A helical minibinder against Inhibitor of growth family member 3

The binder covers a long, largely helical face of Inhibitor of growth family member 3. Nonpolar and aromatic side chains lie toward both ends of this surface, with acidic and basic ones across the middle. The starting binder has 93 residues and lays two helices along it.

Target sequence: MLYLEDYLEMIEQLPMDLRDRFTEMREMDLQVQNAMDQLEQRVSEFFMNAKKNKPEWREEQMTSIKKDYYKALEDADEKVQLANQIYDLFSHRSQKSITK

Starting binder: MILELLKEALELIKSARKTEKRIVNLFEEIAENADDDEKEPLLKKVKNLKKDSKKLFNKAEDAQKEVLKIVTTITRRRRRRRREEEEEEEEEE

Co-folded model of the target and the binder:
Amino acid sequence: MLYLEDYLEMIEQLPMDLRDRFTEMREMDLQVQNAMDQLEQRVSEFFMNAKKNKPEWREEQMTSIKKDYYKALEDADEKVQLANQIYDLFSHRSQKSITK
Amino acid sequence: MILELLKEALELIKSARKTEKRIVNLFEEIAENADDDEKEPLLKKVKNLKKDSKKLFNKAEDAQKEVLKIVTTITRRRRRRRREEEEEEEEEE
Repeated sequence: MLYLEDYLEMIEQLPMDLRDRFTEMREMDLQVQNAMDQLEQRVSEFFMNAKKNKPEWREEQMTSIKKDYYKALEDADEKVQLANQIYDLFSHRSQKSITK
Repeated sequence: MILELLKEALELIKSARKTEKRIVNLFEEIAENADDDEKEPLLKKVKNLKKDSKKLFNKAEDAQKEVLKIVTTITRRRRRRRREEEEEEEEEE
């Protein structure tokens, strides 16, 4: 408890840094959400039109749709990395300062 | 406590990422194996998993906003206290 207050006293810029990092995470999540919404629509359209088109078209669309899903997962991985960095910021500075 | 809230947020975001991977795996299953009759239940599962992922991230964001609120309050109190101490020193001179 006292060590937490001392930690926060040493980092007066922390509220702005946290706000910036949380905003970045929200923006990344919005990018993932938008990508998932667009892909859900593409998948729905794919099934509506699959029988009307040649097998080559269907395979090209599925490959493109998979590529878009994996790109959205890259954005999701960046969210996790940023969340871990924020946790490490508090954990490492507080723990290392106390123990050493 | 701040560290507990940040840990909670991190674990929720990891869970959201796992849910998003499950969505991709379902899409791959749809593409490779499902005929037209079997695709609608899988697409509905995708929609439900999407809702789950969004809920998990929103819960993580709630924990993060609480951290920001706590840190902001502590910082404002320290600045006000420092200003008051400076004013007292000037008055005594």

Every structure and every effect on binding here is computed by prediction, not measured. Each trial makes several swaps in the incumbent, the best design so far, so no swap is tested alone. Swapped residues always belong to the binder.

Trial 1. K14N+F57L+L68W. Lys14 grazes target Val80, Phe57 lies against target Met25, Arg26, Asp29 and Lys79, and Leu68 meets target Pro15 and Arg19. For predicted binding, the combination is very harmful. The variant cannot be placed reliably on the target, so contacts offer no explanation, and the starting design stays.

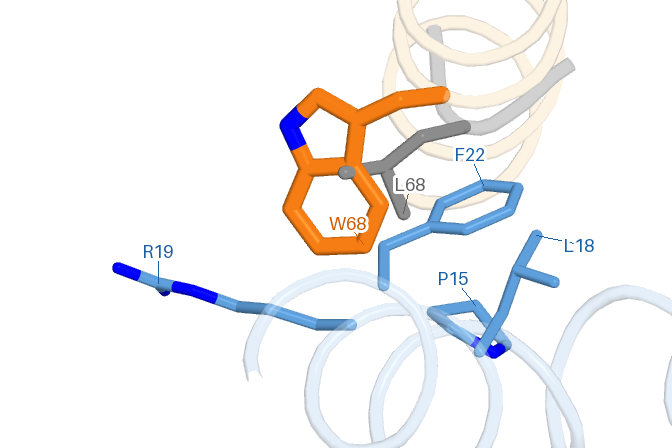
L68W near target Pro15, Leu18, Arg19 and Phe22, with the old side chain gray, the new one orange and target residues blue. In every panel, a dashed line is a polar contact in that particular model; a bond that most other predictions lack is treated as absent in the text.

Trial 2. V24Q+E32D+Q64Y. Val24 touches target Tyr69, Tyr70 and Leu73, Glu32 has no stable partner, and Gln64 meets target Phe22 and Met25. Predicted binding suffers. Gln24 gains a backbone hydrogen bond with target Tyr69 but leaves Tyr70, Asp32 pairs with target Lys66, and Tyr64 reaches target Ile86. The new bonds may not repay putting a polar amide on a nonpolar patch.

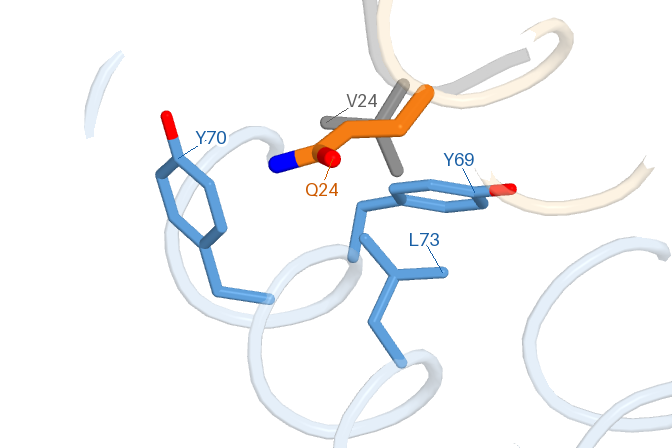
V24Q beside target Tyr69, Tyr70 and Leu73.

Trial 3. E40F+F57M+Q64N. Glu40 has no lasting target contact, Phe57 covers target Met25, Arg26, Asp29 and Lys79, and Gln64 touches target Phe22 and Met25. With these introduced, the predicted verdict is improvement, and the variant becomes the incumbent. Met57 keeps target Asp29 and Lys79, Asn64 keeps Phe22, and Phe40 finds no partner. Slimmer side chains at 57 and 64 may let the helices settle, as binder Ile23 and Val24 now reach target Met36.

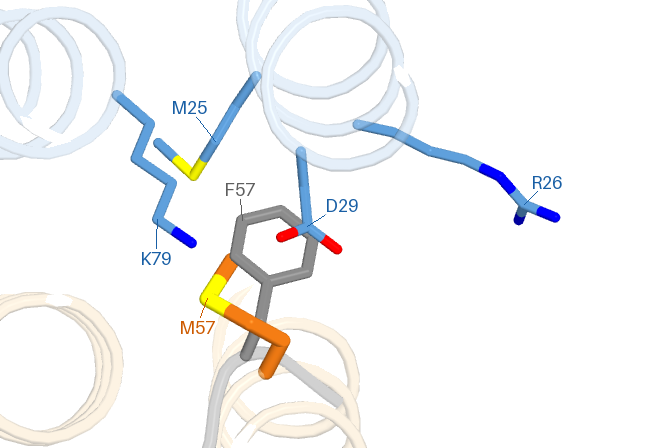
F57M among target Met25, Arg26, Asp29 and Lys79.

Trial 4. L6F+A16V+R17E+E32D. Leu6 nestles among target Phe22, Ile86, Tyr87 and Phe90, and Arg17 forms a salt bridge with target Asp77. Ala16 and Glu32 only brush the target. Predicted affinity is far lower than the incumbent's. The pose shifts, Phe6 keeps only Phe90 of its old partners while adding target Leu18, and Glu17 sits near Asp77. Turning an attraction into a repulsion is a likely cost.

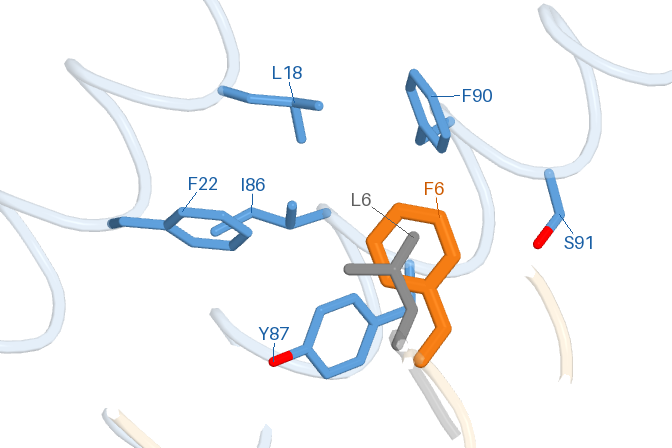
L6F near target Phe22, Ile86, Tyr87 and Phe90.

Trial 5. L3A+R17Q+M57H. Leu3 rests on target Tyr87, Phe90 and Ser91, Arg17 pairs with target Asp77, and Met57 touches target Asp29 and Lys79. The change is predicted to destabilize binding. Ala3 hardly reaches the target, while Gln17 and His57 hydrogen-bond to those charged partners. Binder Glu20 also loses its salt bridge to Lys79. Neutral hydrogen bonds may be poor substitutes for charge pairs here.

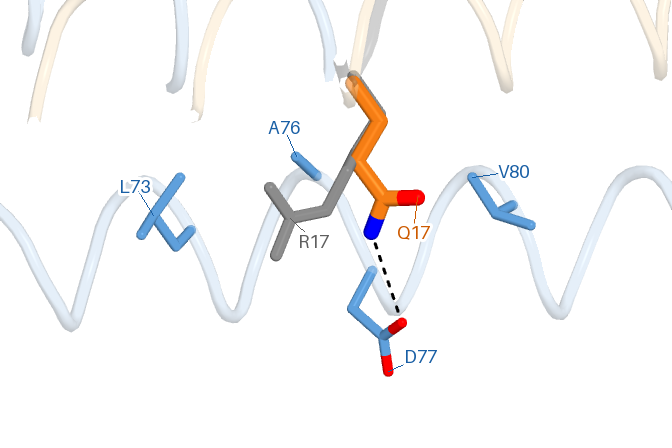
R17Q beside target Ala76, Asp77 and Val80.

Trial 6. V24W+A31I+R78V. Val24 contacts target Met36, Tyr69 and Leu73, Ala31 meets target Met62, and Arg78 skims target Leu8 and Ile11. For predicted binding, the set is about inconsequential, and the incumbent stays. Ile31 extends to target Val43, Phe46 and Ile65, while Trp24 trades Met36 and Leu73 for target Lys66. Gains and losses may cancel.

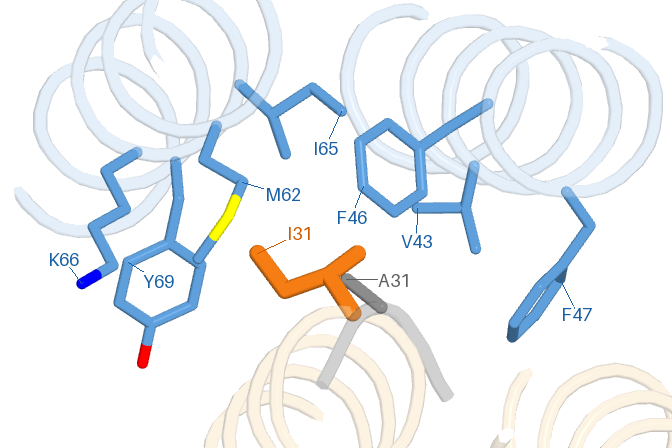
A31I among target Val43, Phe46, Met62 and Ile65.

Trial 7. L6Y+L10A+E61R+R79K. Leu6 sits among target Phe22, Ile86, Tyr87 and Phe90, and Leu10 covers target Ala83 and Asn84. Glu61 pairs with target Arg26, and Arg79 grazes target Glu12. Predicted binding suffers badly. Tyr6 keeps its neighbours and hydrogen-bonds to the Ala83 backbone, but Ala10 nearly loses contact and Arg61 faces Arg26. Lost packing and charge repulsion could both contribute.

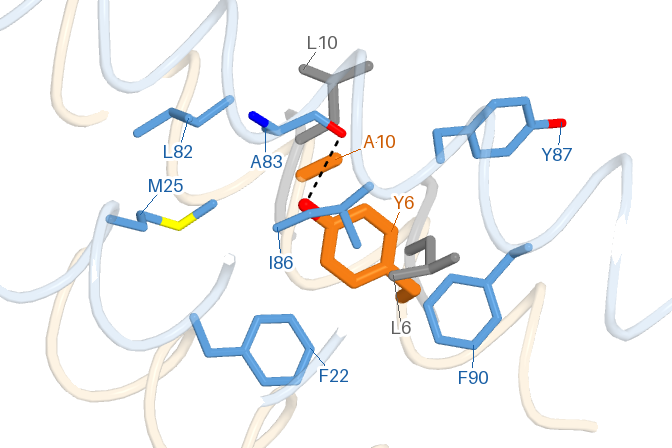
L6Y+L10A near target Phe22, Ala83, Ile86, Tyr87 and Phe90.

Trial 8. A16T+V24W+I30V. Ala16 brushes target Lys79, Val24 touches target Met36, Tyr69 and Leu73, and Ile30 meets target Val43. With these introduced, the expected verdict is impairment. Thr16 hydrogen-bonds to Lys79, which binder Met57 no longer touches, and Val30 moves to target Phe47. Trp24 again leaves Met36 and Leu73, this time without a larger residue at 31 that might compensate.

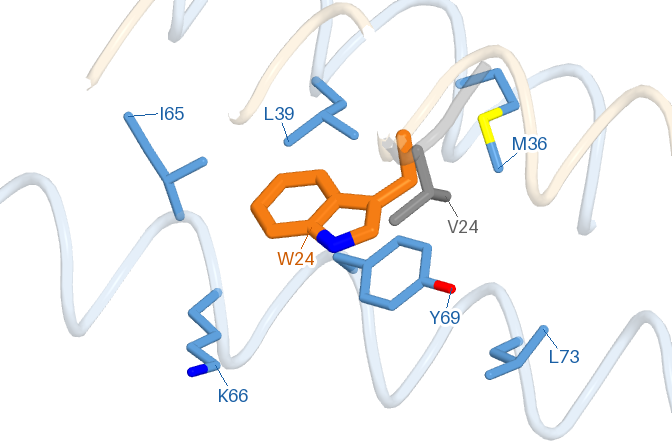
V24W near target Met36, Lys66, Tyr69 and Leu73.

Trial 9. K21E+I23Y+K50I+T72I. Lys21 lies on target Leu73 and Ile23 on target Met36. Lys50 bridges target Asp37 and Glu40, and Thr72 grazes target Pro15. Modelled affinity is lower than the incumbent's. Tyr23 adds target Tyr69, but Glu21 scarcely meets Leu73, and Ile50 merely leans on Glu40. Leaving that acidic patch without the lysine's charge is a plausible cause.

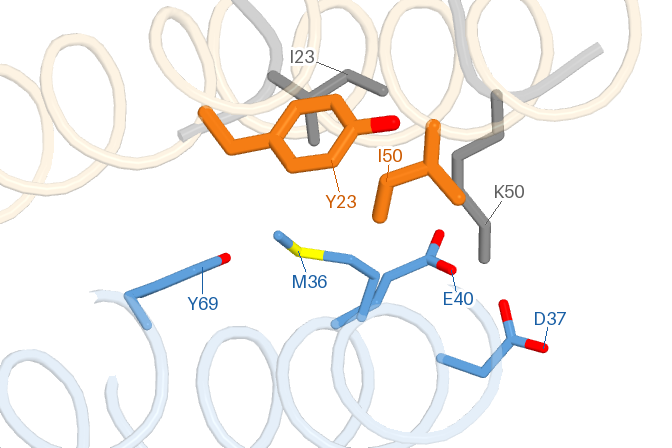
K50I+I23Y beside target Met36, Asp37, Glu40 and Tyr69.

Trial 10. K14N+R17V+E20N. Lys14 skims target Val80, and Arg17 pairs with target Asp77. Glu20 touches target Val32 and Met36 and pairs with Lys79, despite lying near Asp29. The change is predicted to be strongly destabilizing for binding. Asn14 rests on Val80, Val17 keeps only target Ala76, and Asn20 meets Met36 and target Leu73. Both salt bridges vanish, probably outweighing any relief from Asp29.

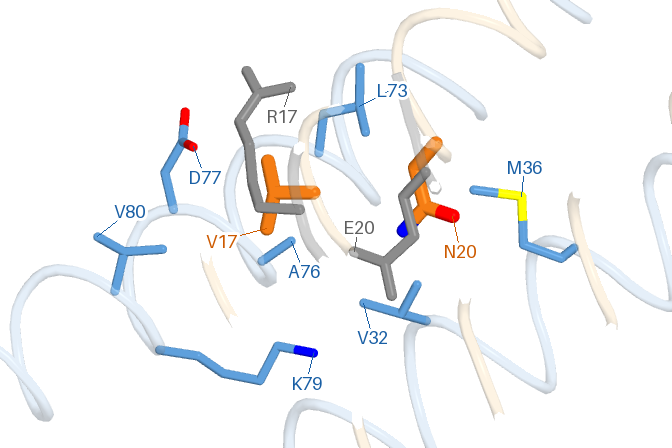
E20N+R17V near target Met36, Ala76, Asp77 and Lys79.

Trial 11. R17Q+V24A+L68V+T72I. Arg17 pairs with target Asp77, and Val24 touches target Met36, Tyr69 and Leu73. Leu68 covers target Pro15 and Arg19, and Thr72 brushes Pro15. For predicted binding, these swaps are harmful. Gln17 hydrogen-bonds to Asp77, and binder Lys21 takes over the salt bridge. Ala24 loses Leu73, however, and Val68 leaves both partners for target Phe22, suggesting that the shorter side chains underfill their sites.

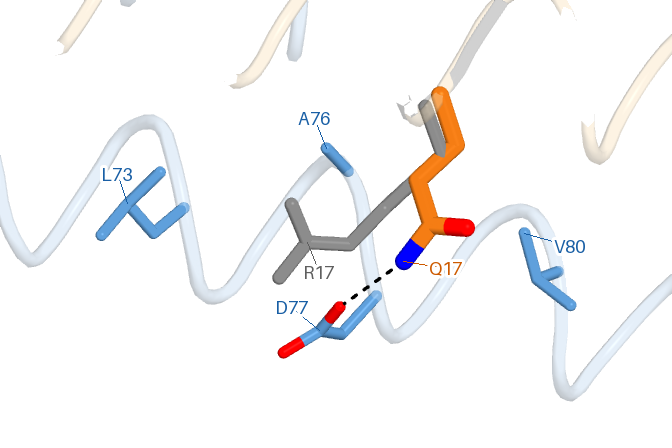
R17Q beside target Leu73, Ala76, Asp77 and Val80.

Trial 12. K54R+V67I+L68K. Lys54 meets target Gln33, Val67 target Phe22, and Leu68 target Pro15 and Arg19. Computed binding suffers severely. Arg54 pairs with target Asp29 but comes near target Lys79, Ile67 keeps Phe22, and Lys68 abandons Pro15 and Arg19 for Phe22. A positive charge probably suits neither that nonpolar patch nor the nearby arginine.

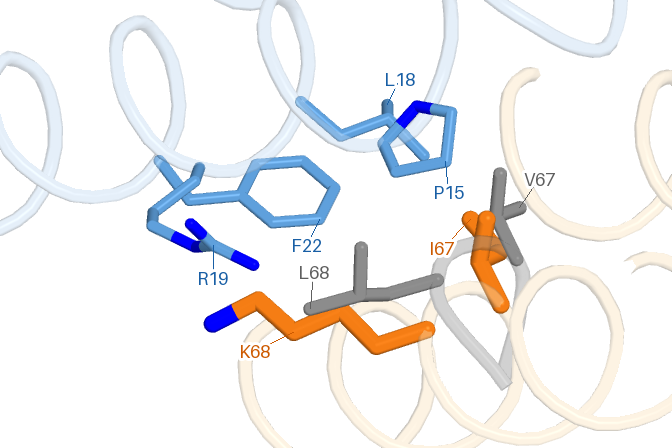
L68K+V67I near target Pro15, Leu18, Arg19 and Phe22.

Trial 13. I13V+F27A+E61F. Ile13 touches target Met25, Lys79 and Val80, Phe27 lies on target Leu39, Glu40 and Val43, and Glu61 pairs with target Arg26. With these introduced, the predicted verdict is improvement, giving a new incumbent. Val13 trades Met25 for target Ala83, Ala27 keeps Leu39, and Phe61 spreads over Met25, Arg26 and target Asp29. The ring may replace the salt bridge with broad packing. Less bulk at 27 may bring the neighbouring turn closer, where binder Asp35 and Asp37 now pair with target Arg58 and Lys51.

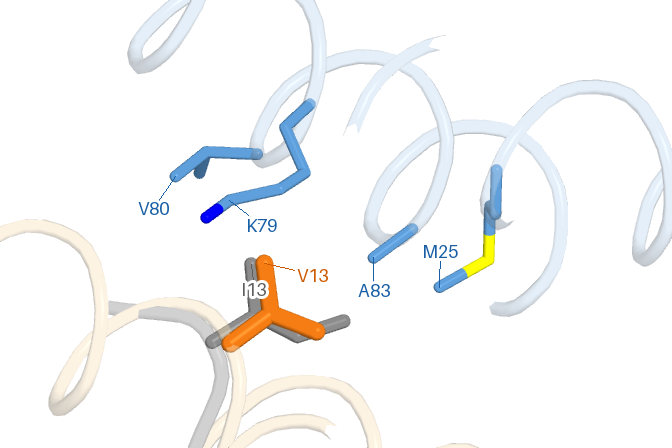
I13V among target Met25, Lys79, Val80 and Ala83.

Trial 14. L3Y+E28P+L43M. Leu3 touches target Tyr87, Phe90 and Ser91, Glu28 lies on target Tyr69 with a backbone hydrogen bond, and Leu43 meets target Ser44. Predicted affinity falls below the incumbent's. Tyr3 loses Tyr87, Met43 moves to target Val43 and Phe47, and Pro28 has no stable contact. Proline lacks a backbone amide hydrogen and may distort the first helix.

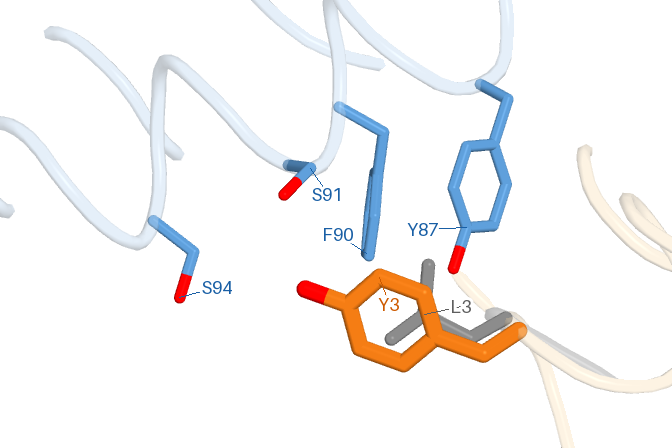
L3Y near target Tyr87, Phe90 and Ser91.

Trial 15. I30V+A31K+K47H+F61Y. Ile30 touches target Val43 and Phe47, and Ala31 target Phe46 and Met62. Lys47 pairs with target Glu40, and Phe61 covers target Met25, Arg26 and Asp29. The change is modelled as destabilizing for binding. Those partners remain, and Tyr61 hydrogen-bonds to Asp29, but His47 offers Glu40 only a hydrogen bond. The salt bridges to target Arg58 and Lys51 also break, perhaps because Lys31 brings charge into a nonpolar cluster.

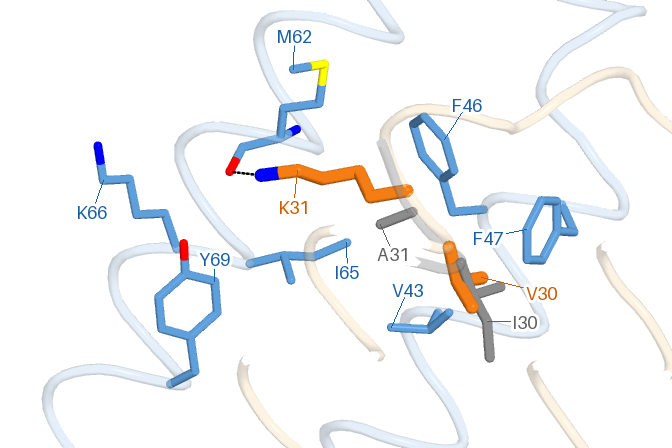
A31K+I30V among target Val43, Phe46, Phe47 and Met62.

Trial 16. E20K+F61V+N64W. Glu20 pairs with target Lys79, Phe61 covers target Met25, Arg26 and Asp29, and Asn64 meets target Phe22. For predicted binding, the combination is very harmful. Lys20 puts like charge beside Lys79, and Val61 loses hold of the target. Trp64 adds Met25 and target Ala83, apparently too little to compensate.

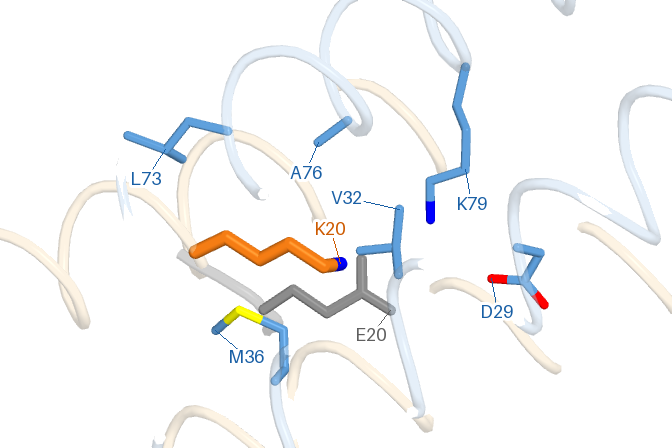
E20K near target Asp29, Val32, Met36 and Lys79.

Trial 17. E20A+V24I+A27L+I70A. Glu20 pairs with target Lys79, Val24 touches target Met36, Tyr69 and Leu73, Ala27 meets target Leu39, and Ile70 has no regular partner. Predicted binding suffers greatly. No dependable complex emerges, so the cause is unclear, though alanine cannot supply the salt bridge at 20.

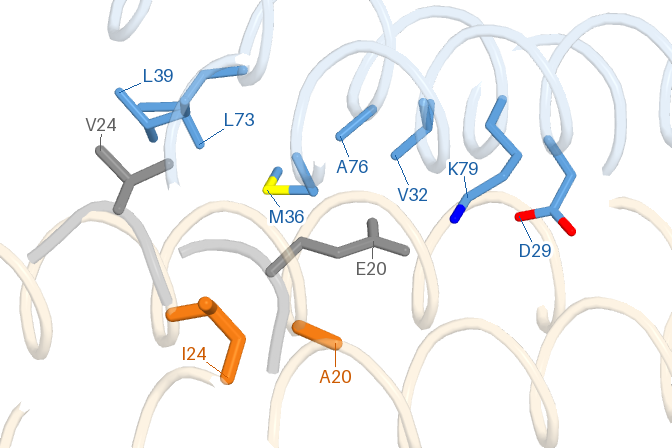
E20A+V24I laid onto the incumbent's pose, near target Met36, Leu39, Leu73 and Lys79.

Trial 18. L3K+E28M+K39F+K47R. Leu3 touches target Tyr87, Phe90 and Ser91, Glu28 target Tyr69, and Lys39 target Phe47, while Lys47 pairs with target Glu40. With these introduced, the predicted verdict is improvement, and the variant becomes the incumbent. Met28 spans target Ile65, Lys66 and Tyr69, and Phe39 covers target Ser44, Phe47 and Met48. Lys3 keeps both aromatic partners, and Arg47 keeps the salt bridge. Wider nonpolar packing at 28 and 39 is a likely contributor.

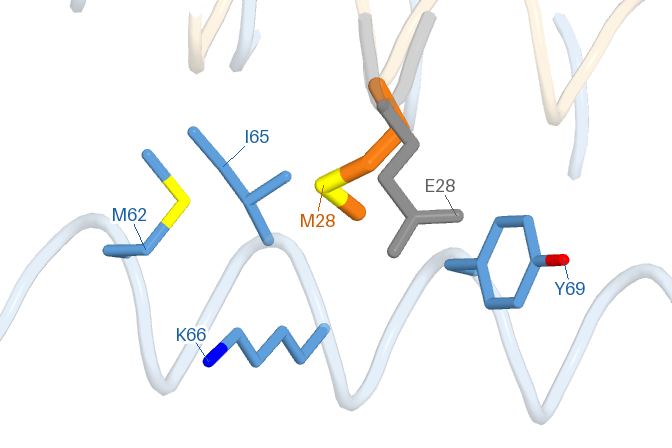
E28M beside target Met62, Ile65, Lys66 and Tyr69.

The best design is that of trial 18, which also carries the swaps of trials 3 and 13. Its interface is modelled with confidence, and its predicted binding is far better than the starting design's.

Final binder: MIKELLKEALELVKSARKTEKRIVNLAMEIAENADDDEFFPLLKKVRNLKKDSKKLMNKAFDANKEVLKIVTTITRRRRRRRREEEEEEEEEE

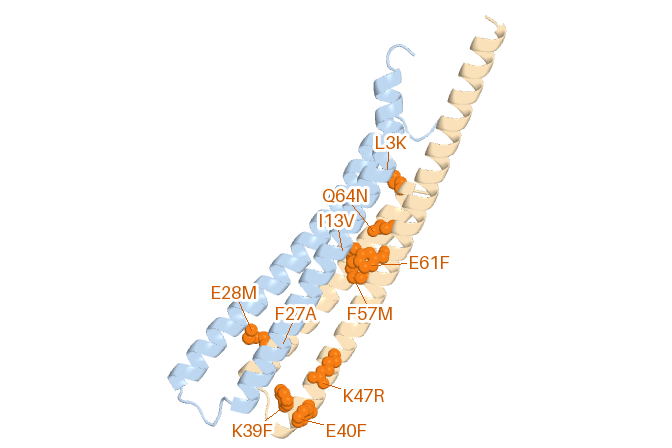
The final complex, with the target pale blue, the binder pale orange and side chains that differ from the start as orange spheres.

The predictions favor nonpolar packing at both ends of this surface and matched charges between them, although grouped swaps leave each position's share uncertain. At one end, binder Leu6 and Leu10 cover the patch around target Ala83, Tyr87 and Phe90, while Leu68 and Val71 cover the area around target Pro15. At the other, binder Val24, Met28 and Ala31 meet the region around target Ile65 and Tyr69, and Phe39 lies on target Phe47.

In the middle, the favored designs keep binder Arg17 opposite target Asp77, Glu20 opposite target Lys79, and positive side chains at 47 and 50 opposite target Glu40 and Asp37. They pair a phenylalanine at 61, over target Met25 and Arg26, with a flexible methionine at 57 and modest side chains at 13, 27 and 64.

The predictions argue against neutralizing or reversing those charges, replacing Leu68, putting aromatic rings at 6 or 64, and introducing lysine at 31 or proline at 28. An added hydrogen bond offers little assurance when packing or a salt bridge is lost alongside it.